Changing a minibinder against an LprI domain protein from Polaribacter

The starting design is a helical minibinder of 94 residues, set against a lysozyme inhibitor LprI N-terminal domain-containing protein from Polaribacter. All structures and binding effects described here come from computation, and none has been measured.

Target sequence: MKKLLTLLALIVLSCCSKEVNEYDIILKKIDKSYQVKLDSGKFMLKTEREYSIRLDSLMQIVYSDLLTTKKAKKHLIEIEQNKWILQRKLKIENIRKHNNKLIEEIGFIPNDVKLLLYNEKSEATRKRVLELIHQF

Starting design: MRRRELRRRYRREFREAVREAIPDDELRRSVLRAVDDAVRWMFSDDDDPGLDIPPEAAEAAKEALARAYRERGRPPFGRSTIAFFEFMARRRRR

Here is the predicted structure of the unmutated complex.
């Protein structure tokens, strides 16, 4: 009896670990594709923008799966995600505000500022993906 | 006009910062090329290829511009340009 329950518990833990491992595999593929494109040295803005989009898509998948897996905590998870989305928006807006004087003076957004904004979005989103994965 | 004038001013001031910070001839020439390429890209209309900046040159540029920024203030040396060279120094890390 105890050995069967212990074996079933190990099987369940293995199944949960497998799902988390699948997100890690997807994230590693996104990172590898990004790094290959960065190593080429071409189209850095496009590359960073695409990285941000792919990370956001993965975040939405993980978030949706978390809601269906943790139904008892659904409303708390939704509140925390909405708060995080707002916090990301405000962080990016604050970085843009630091550059507003320069942008107004020269009449356009320089490419190093554009890259900074995309990269900050990518880094924040990647961190959130990991945070959501760890809530399973 | 204003864009070209500002680009020339950025290039001049960034190169001055590099010359003041980097005494080694070989490293200094590499960093001057990196600064020239970065300034051209910063004011470009498109995401052109060809920013092949060695990590060592990117790190040195970052440090030279950070030093000049502390001494001279924000325009034309924005935090974004320092962050860009930091990004370039790290982009080959996996």
């Amino acid at each position: 009896m105890k050995k069967l329950l212990t074996l079933l518990a190990l099987i369940v833990l293995s199944c949960c670990s497998k799902e988390v491992n699948e997100y890690d595999i997807i994230l590693k593929k996104i990172d590898k594709s990004y790094q290959v494109k960065l190593d080429s040295g071409k189209f850095m803005l496009k590359t960073e923008r695409e990285y941000s989009i792919r990370l956001d898509s993965l975040m939405q998948i993980v978030y949706s799966d978390l809601l269906t897996t943790k139904k008892a905590k659904k409303h708390l998870i939704e509140i925390e995600q909405n708060k995080w989305i707002l916090q990301r928006k405000l962080k990016i807006e604050n970085i843009r505000k630091h550059n507003n004087k320069l942008i107004e003076e020269i009449g356009f957004i320089p490419n190093d500022v554009k890259l900074l904004l995309y990269n900050e979005k990518s880094e924040a989103t990647r961190k959130r993906v990991l945070e959501l994965i760890h809530q399973f | 006009m204003r864009r070209r004038e500002l680009r020339r001013r950025y290039r001049r001031e960034f190169r001055e910062a590099v010359r003041e910070a980097i005494p080694d001839d070989e490293l200094r020439r590499s960093v001057l090329r990196a600064v020239d390429d970065a300034v051209r890209w910063m004011f470009s209309d498109d995401d052109d290829p060809g920013l092949d900046i060695p990590p060592e040159a990117a790190e040195a540029a970052k440090e030279a511009l950070a030093r000049a920024y502390r001494e001279r203030g924000r325009p034309p040396f924005g935090r974004s340009t320092i962050a860009f060279f930091e990004f370039m120094a790290r982009r080959r890390r996996r």

The binder's second helix packs Trp41 on target Leu45, Asn111, Asp112 and Leu115, and Phe43 on target Ile106 and Phe108, while its backbone hydrogen-bonds to target Asn111. In the fourth helix, Ser80 and Thr81 hydrogen-bond to target Asp112, and Phe84, Phe87 and Met88 cover a largely nonpolar surface around target Leu115 and Met44. The first helix, the loop around Asp47 and the tail line the edges. Every change is made in the binder, and each mutant is built on and compared with the best design so far, the incumbent.

The first mutant, with serine in place of Met42, tyrosine in place of Phe87, isoleucine in place of Arg92 and histidine in place of Arg93, is predicted to impair binding. Ser42 keeps the backbone bond to target Asn111 but no longer packs on Asp112. Tyr87 hydrogen-bonds to target Glu48 and gives up Leu38, Met44 and Asn119. The new bond may not repay the lost packing.

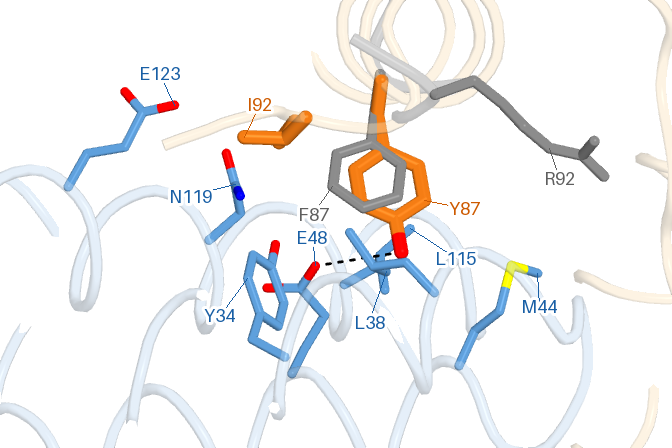
Tyrosine in place of Phe87 and isoleucine in place of Arg92, with target Met44, Glu48 and Leu115; old side chains are gray, new ones orange and target residues blue. Here and below, any dashes link polar atoms that lie close in one sampled model; only those that persist from model to model count as bonds in the text.

Histidine in place of Arg3, glycine in place of Asp47, glutamine in place of Leu51 and glutamate in place of Ser80 are together expected to hurt. The loop releases target Phe43 through Lys46. Glu80 bonds to target Asn99 instead of Asp112, and Thr81 loses its backbone bond to Asp112. A carboxylate so near that aspartate may be repelled.

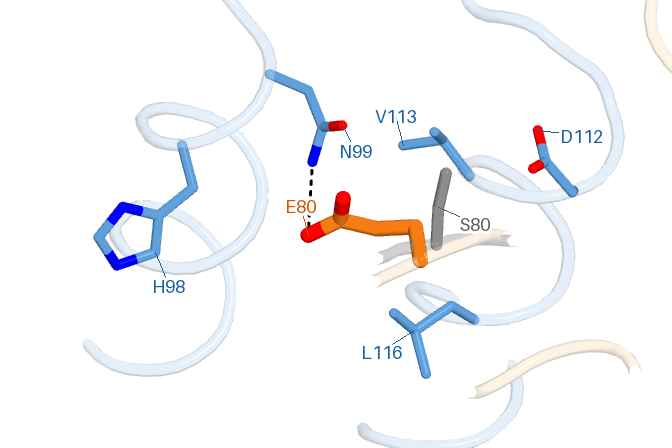
Glutamate in place of Ser80, with target Asn99, Asp112, Val113 and Leu116.

A mutant carrying phenylalanine in place of both Arg3 and Asp48, with histidine in place of Trp41, is computed to be unfavorable. Phe48 picks up packing on target Met44, Leu45, Asn111 and Asp112, but His41 retains only the backbone bond to Asn111. The smaller, more polar ring abandons tryptophan's packing, a plausible source of the cost.

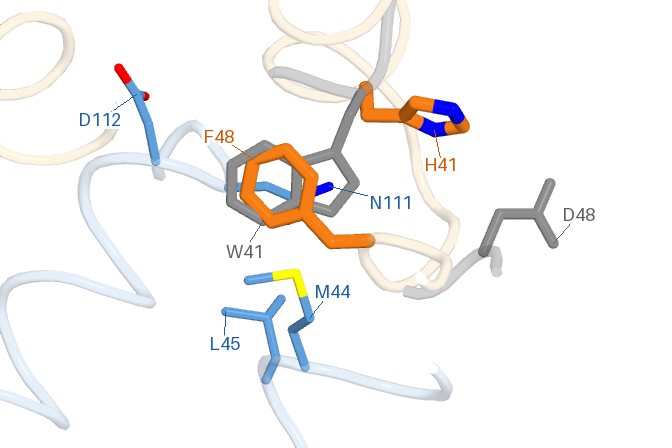
Phenylalanine in place of Asp48 and histidine in place of Trp41, with target Met44, Leu45, Asn111 and Asp112, the old binder overlaid on the new pose.

Alanine in place of Val31 is predicted to be neutral. This second-helix position makes no lasting contact with the target in either form, so trimming it takes nothing directly from the interface.

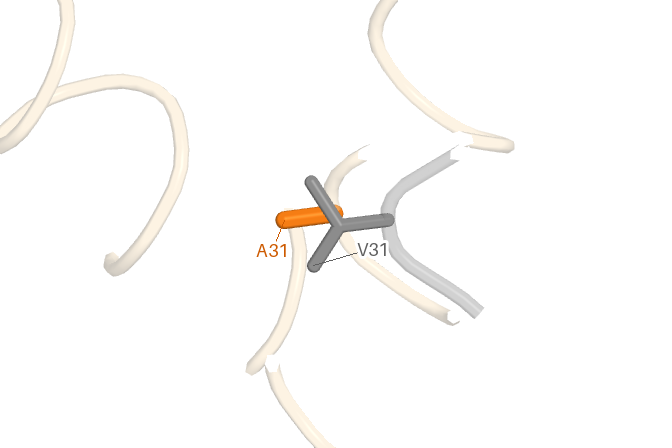
Alanine in place of Val31, with no target residue near enough to be drawn.

With valine in place of Arg3, tyrosine in place of Ser44, asparagine in place of Asp46 and threonine in place of Asp47, predicted binding is essentially unchanged. Val3 moves from target Phe108 to Ile106. Thr47 leaves the target's 43–46 stretch and makes a backbone bond to Asn111, as Tyr44 loses one. The loop seems able to trade contacts at little net cost.

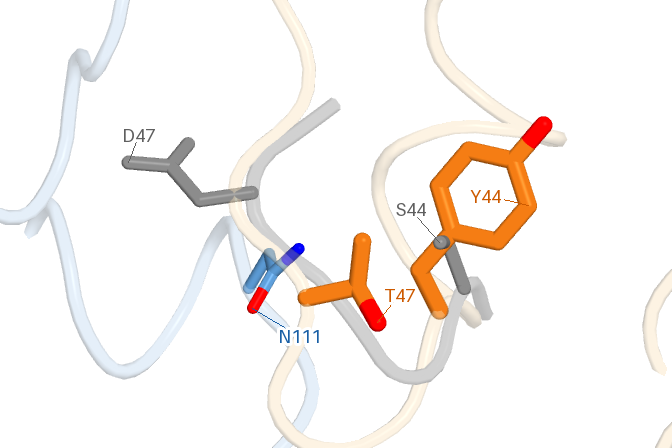
Threonine in place of Asp47 and tyrosine in place of Ser44, with target Asn111, the old binder overlaid on the new pose.

The next mutant takes tryptophan in place of Met42, histidine in place of Ser44, valine in place of Asp47 and aspartate in place of Pro49, and is predicted to be deleterious. Backbone bonds to target Asn111 persist, but Val47 drops the aspartate's contacts, and both Trp41 and Thr81 let go of target Asp112. The bulky Trp42, itself lying on Asp112, may displace them.

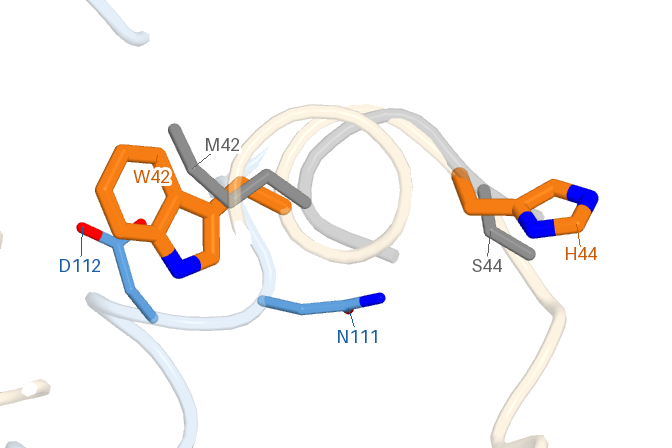
Tryptophan in place of Met42 and histidine in place of Ser44, with target Asn111 and Asp112.

Isoleucine in place of both Leu51 and Met88, with glutamine in place of Arg74, is expected to make little difference. Ile88 still packs on target Met44, while Ile51 slips off it and Gln74 loses the bond to the backbone of target His98. New tail contacts, including a salt bridge from Arg91 to target Glu123, may compensate.

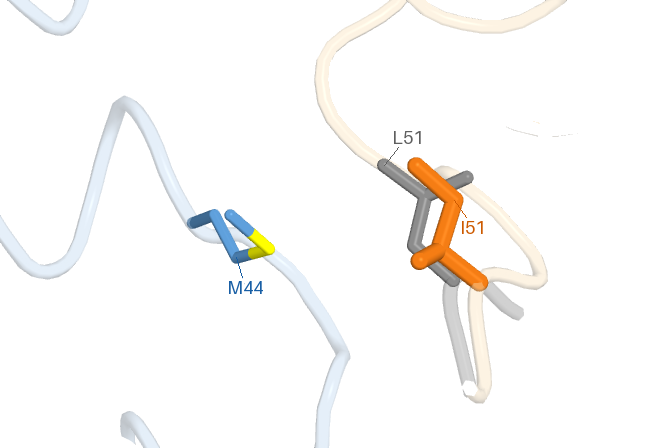
Isoleucine in place of Leu51, with target Met44.

Methionine in place of Asp47 is computed to be neutral. The aspartate packs on target Phe43 and Leu45 and hydrogen-bonds to the backbone of Met44 through Lys46, whereas methionine has no stable contact. The binder's neighboring Asp48 takes over the bond to Lys46, which may be why such a well-connected residue is replaceable.

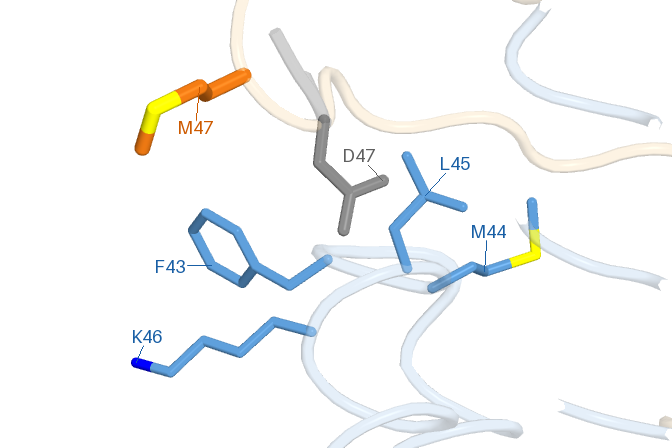
Methionine in place of Asp47, with target Phe43, Met44, Leu45 and Lys46.

Tyrosine in place of Leu6, phenylalanine in place of Tyr10 and alanine in place of Ser80 are together predicted to improve binding, and this mutant becomes the incumbent. Leucine packs on target Ile106 alone, while the larger Tyr6 also reaches Leu102 and Glu105. Phe10 stays off the target, and Ala80 surrenders the hydrogen bond to target Asp112. Broader first-helix packing is a plausible gain, though no change is isolated.

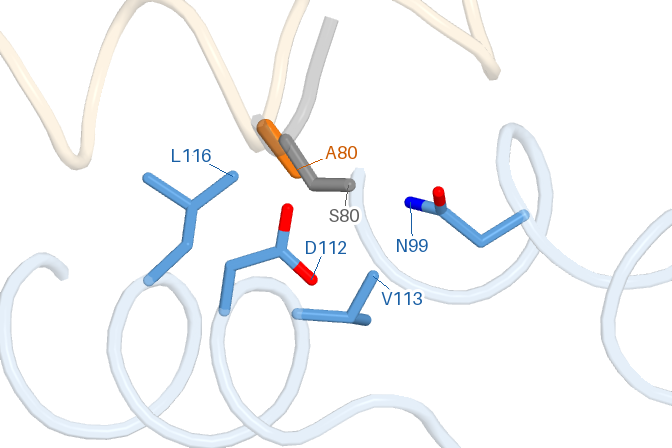
Alanine in place of Ser80, with target Asn99, Asp112, Val113 and Leu116.

Putting glutamate in place of Arg3, serine in place of Phe43 and methionine in place of Phe87 is expected to hurt. Ser43 still meets target Phe108 but is too short to retain Ile106, and Met87 adds contact with target Glu48. The binder shifts, pulling Tyr6 off target Leu102 and Phe84 off Asp112. The ring at 43 may help hold it in position.

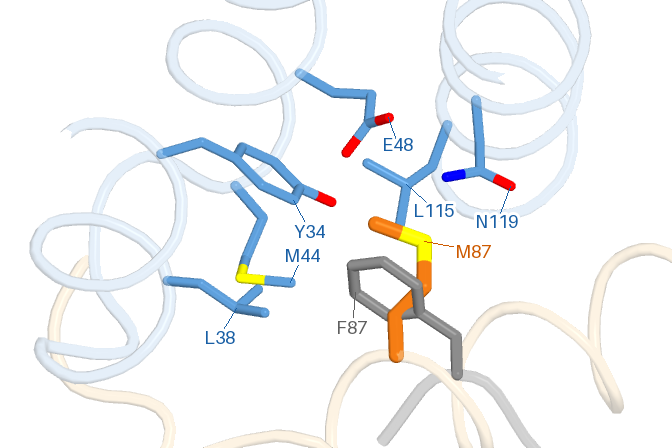
Methionine in place of Phe87, with target Glu48, Leu115 and Asn119.

A mutant with tryptophan in place of Tyr6, serine in place of Leu51, tyrosine in place of Pro76 and glutamine in place of Phe87 is predicted to be neutral. Trp6 preserves tyrosine's packing and hydrogen-bonds to target Glu105. Gln87 trades target Leu115 and Asn119 for Leu38, Met44 and a bond to Glu48. Ser51 loses its hold on the target, and Tyr76 makes none. Position 87 evidently need not be aromatic.

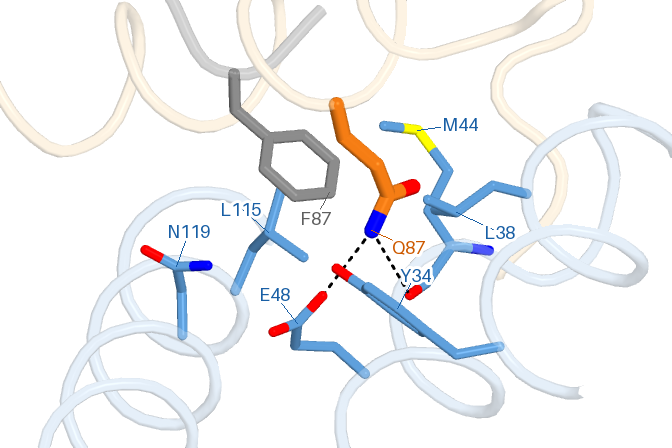
Glutamine in place of Phe87, with target Leu38, Met44, Glu48 and Leu115.

Methionine in place of Trp41, glutamate in place of Asp48 and glutamine in place of Phe84 are computed to be strongly unfavorable. No reliable binding arrangement emerges, so the new contacts are unknown. In the incumbent, Trp41 and Phe84 both cover target Asp112 and Leu115, and removing both rings plausibly dismantles the center of the interface.

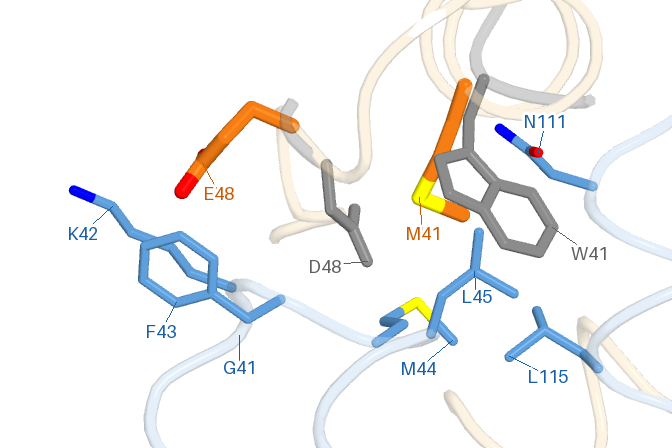
Methionine in place of Trp41 and glutamate in place of Asp48, with target Phe43, Leu45, Asn111 and Leu115.

Isoleucine in place of Arg3, tyrosine in place of Phe43, glutamine in place of Leu51 and methionine in place of Phe84 are predicted to impair binding severely. Gln51 loses target Gly41 and Met44, but the neutral Ser51 mutant loses them too. Ile3 and Tyr43 extend their packing, to target Ile106 and Pro110 respectively, and Met84 keeps phenylalanine's partners. The contacts do not explain so large a drop.

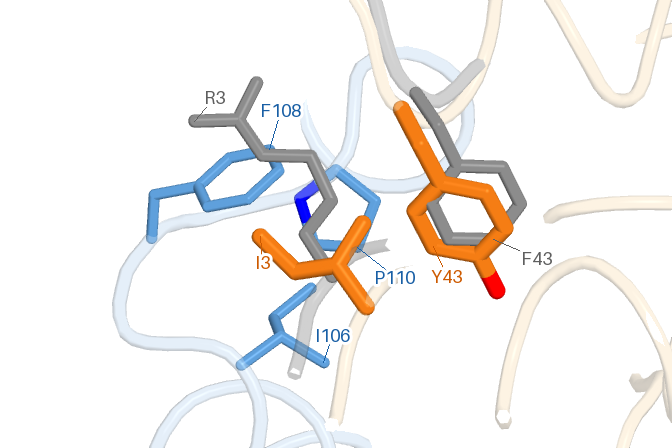
Tyrosine in place of Phe43 and isoleucine in place of Arg3, with target Ile106, Phe108 and Pro110.

Combining leucine in place of Trp41, valine in place of Met88 and histidine in place of Arg92 is expected to hurt badly. The mutant's placement is too uncertain to assign contacts. Leucine is nonpolar, but probably cannot span target Met44, Leu45, Asn111, Asp112 and Leu115 as the indole does. Shortening Met88, which rests on target Met44, could add to the loss.

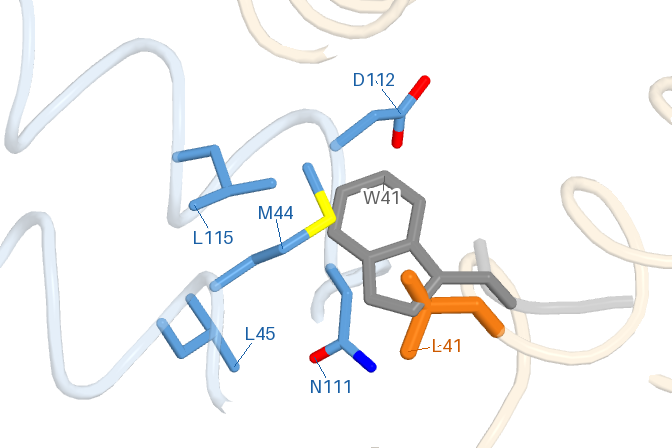
Leucine in place of Trp41, with target Met44, Leu45, Asn111, Asp112 and Leu115.

Alanine in place of Arg91 is predicted to leave binding much as it is. In the incumbent this tail arginine only grazes target Leu38 and Gly41. Alanine bonds to target Gln35 through its backbone, which needs no long side chain.

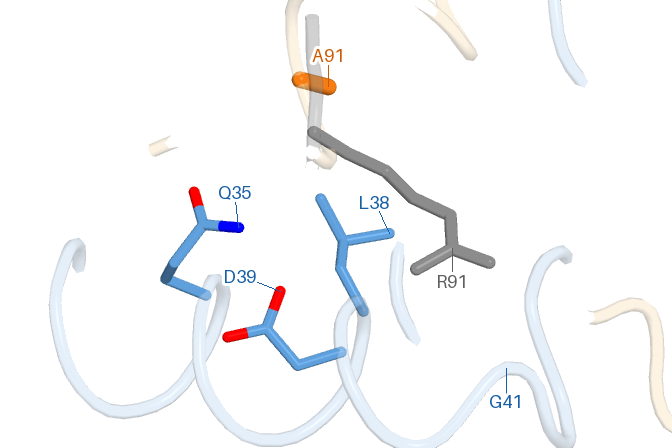
Alanine in place of Arg91, with target Gln35, Leu38, Asp39 and Gly41.

Arginine in place of Asp48 is predicted to be beneficial and is carried into a new incumbent. Both residues pack on target Phe43, and the binder's Arg2 loses a bond to the backbone of target Glu105. The gain belongs to this single change, but the contacts do not account for it. Reversing a charge in the binder's acidic loop might alter the loop's preferred shape.

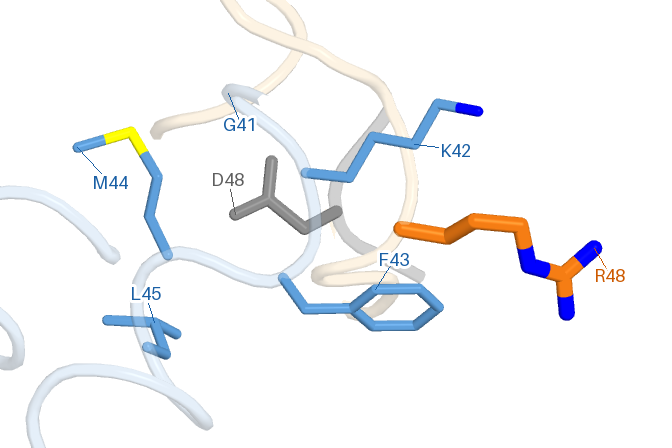
Arginine in place of Asp48, with target Lys42, Phe43 and Met44.

Tyrosine in place of Asp46, leucine in place of both Gly50 and Phe87, and proline in place of Ala80 are computed to be favorable, and all pass into the incumbent. Tyr46 adds a backbone bond to target Asn111. Leu50 packs on target Met44, which the smaller Leu87 vacates along with Leu38, and pairs its backbone with target Lys42. Pro80, whose ring suits the start of a helix, extends from target Val113 to Asp112 and Leu116. Beside it, Arg79 gains packing on target Leu116 and a salt bridge to Glu120. The credit cannot be divided.

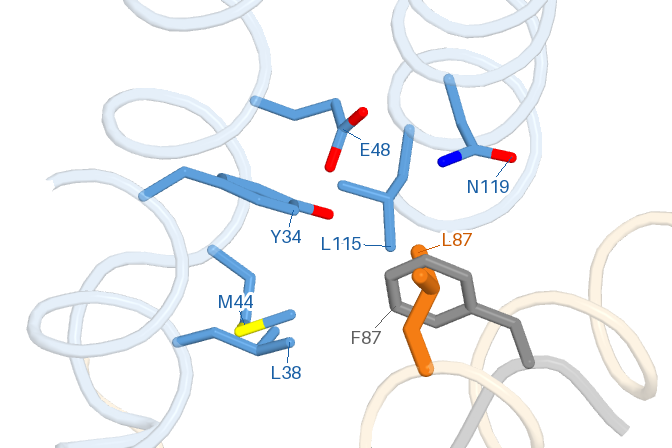
Leucine in place of Phe87, with target Leu38, Met44, Leu115 and Asn119.

Tyrosine in place of Pro80, isoleucine in place of Ala83 and leucine in place of Arg92 are predicted to be strongly deleterious. Tyr80 hydrogen-bonds to target Asn99, and Ile83 packs on target Leu116 and Asn119. However, Arg79 loses target Leu116 and Glu120, Leu50 loses its bond to target Lys42, and Leu92 nearly releases target Asp39. The added bulk may wedge the fourth helix out of position.

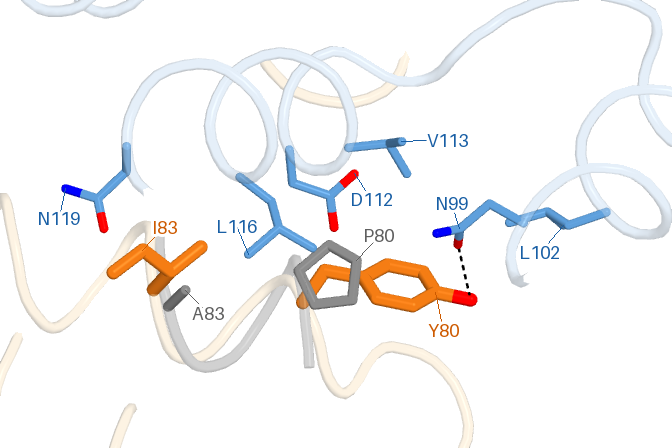
Tyrosine in place of Pro80 and isoleucine in place of Ala83, with target Asn99, Asp112, Leu116 and Asn119.

Asparagine in place of Arg94 is expected neither to help nor to hurt. At the tip of the tail, neither side chain holds a persistent contact with the target, and the incumbent stands.

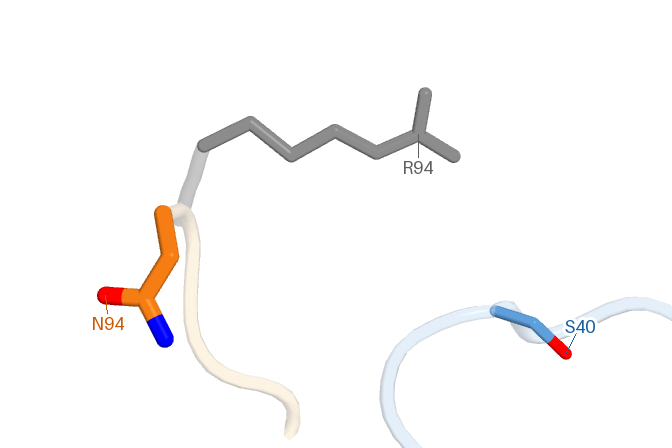
Asparagine in place of Arg94, with target Ser40.

The best design overall differs from the start at Tyr6, Phe10, Tyr46, Arg48, Leu50, Pro80 and Leu87. It is predicted to bind far better, with a confidently modelled interface.

Final design: MRRREYRRRFRREFREAVREAIPDDELRRSVLRAVDDAVRWMFSDYDRPLLDIPPEAAEAAKEALARAYRERGRPPFGRPTIAFFELMARRRRR

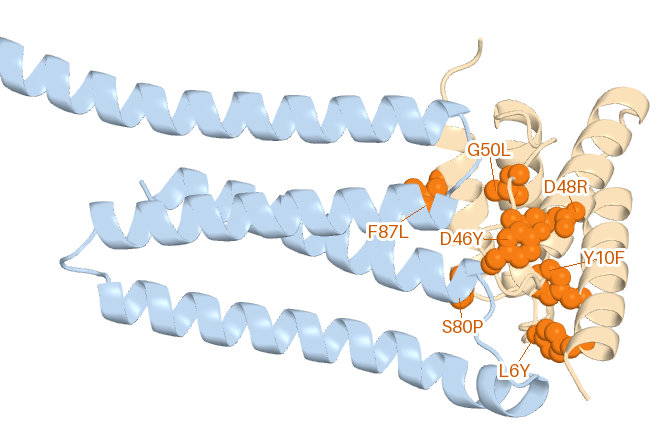
The whole final complex, with the target pale blue, the binder pale orange and side chains that differ from the start as orange spheres.

The predictions favor a binder centered on target Asn111, Asp112 and Leu115, with tryptophan at 41 and phenylalanine at 84 providing broad nonpolar cover. The backbone around binder positions 41 to 46 bonds to target Asn111, Met42 packs on Asp112, and Thr81 hydrogen-bonds to it. On one flank, they favor phenylalanine at 43 and an aromatic at 6 against the target's Leu102, Ile106 and Phe108 patch. On the other, they favor nonpolar side chains at 50 and 88 on target Met44, with leucine sufficient at 87. Position 80 appears to suit a compact residue, with Arg79 free to reach target Glu120. Arginine at 48 is the only computed gain traced to a single change, while positions 31, 47, 91 and 94 tolerate the single changes tried.

The predictions argue against replacing Trp41, Met42, Phe43, Phe84 or Arg92, and against glutamate or tyrosine at 80, although that evidence all comes from combined changes. Extra edge contacts, including hydrogen bonds to target Glu48 or Asn99, are not expected to make up for disturbed packing.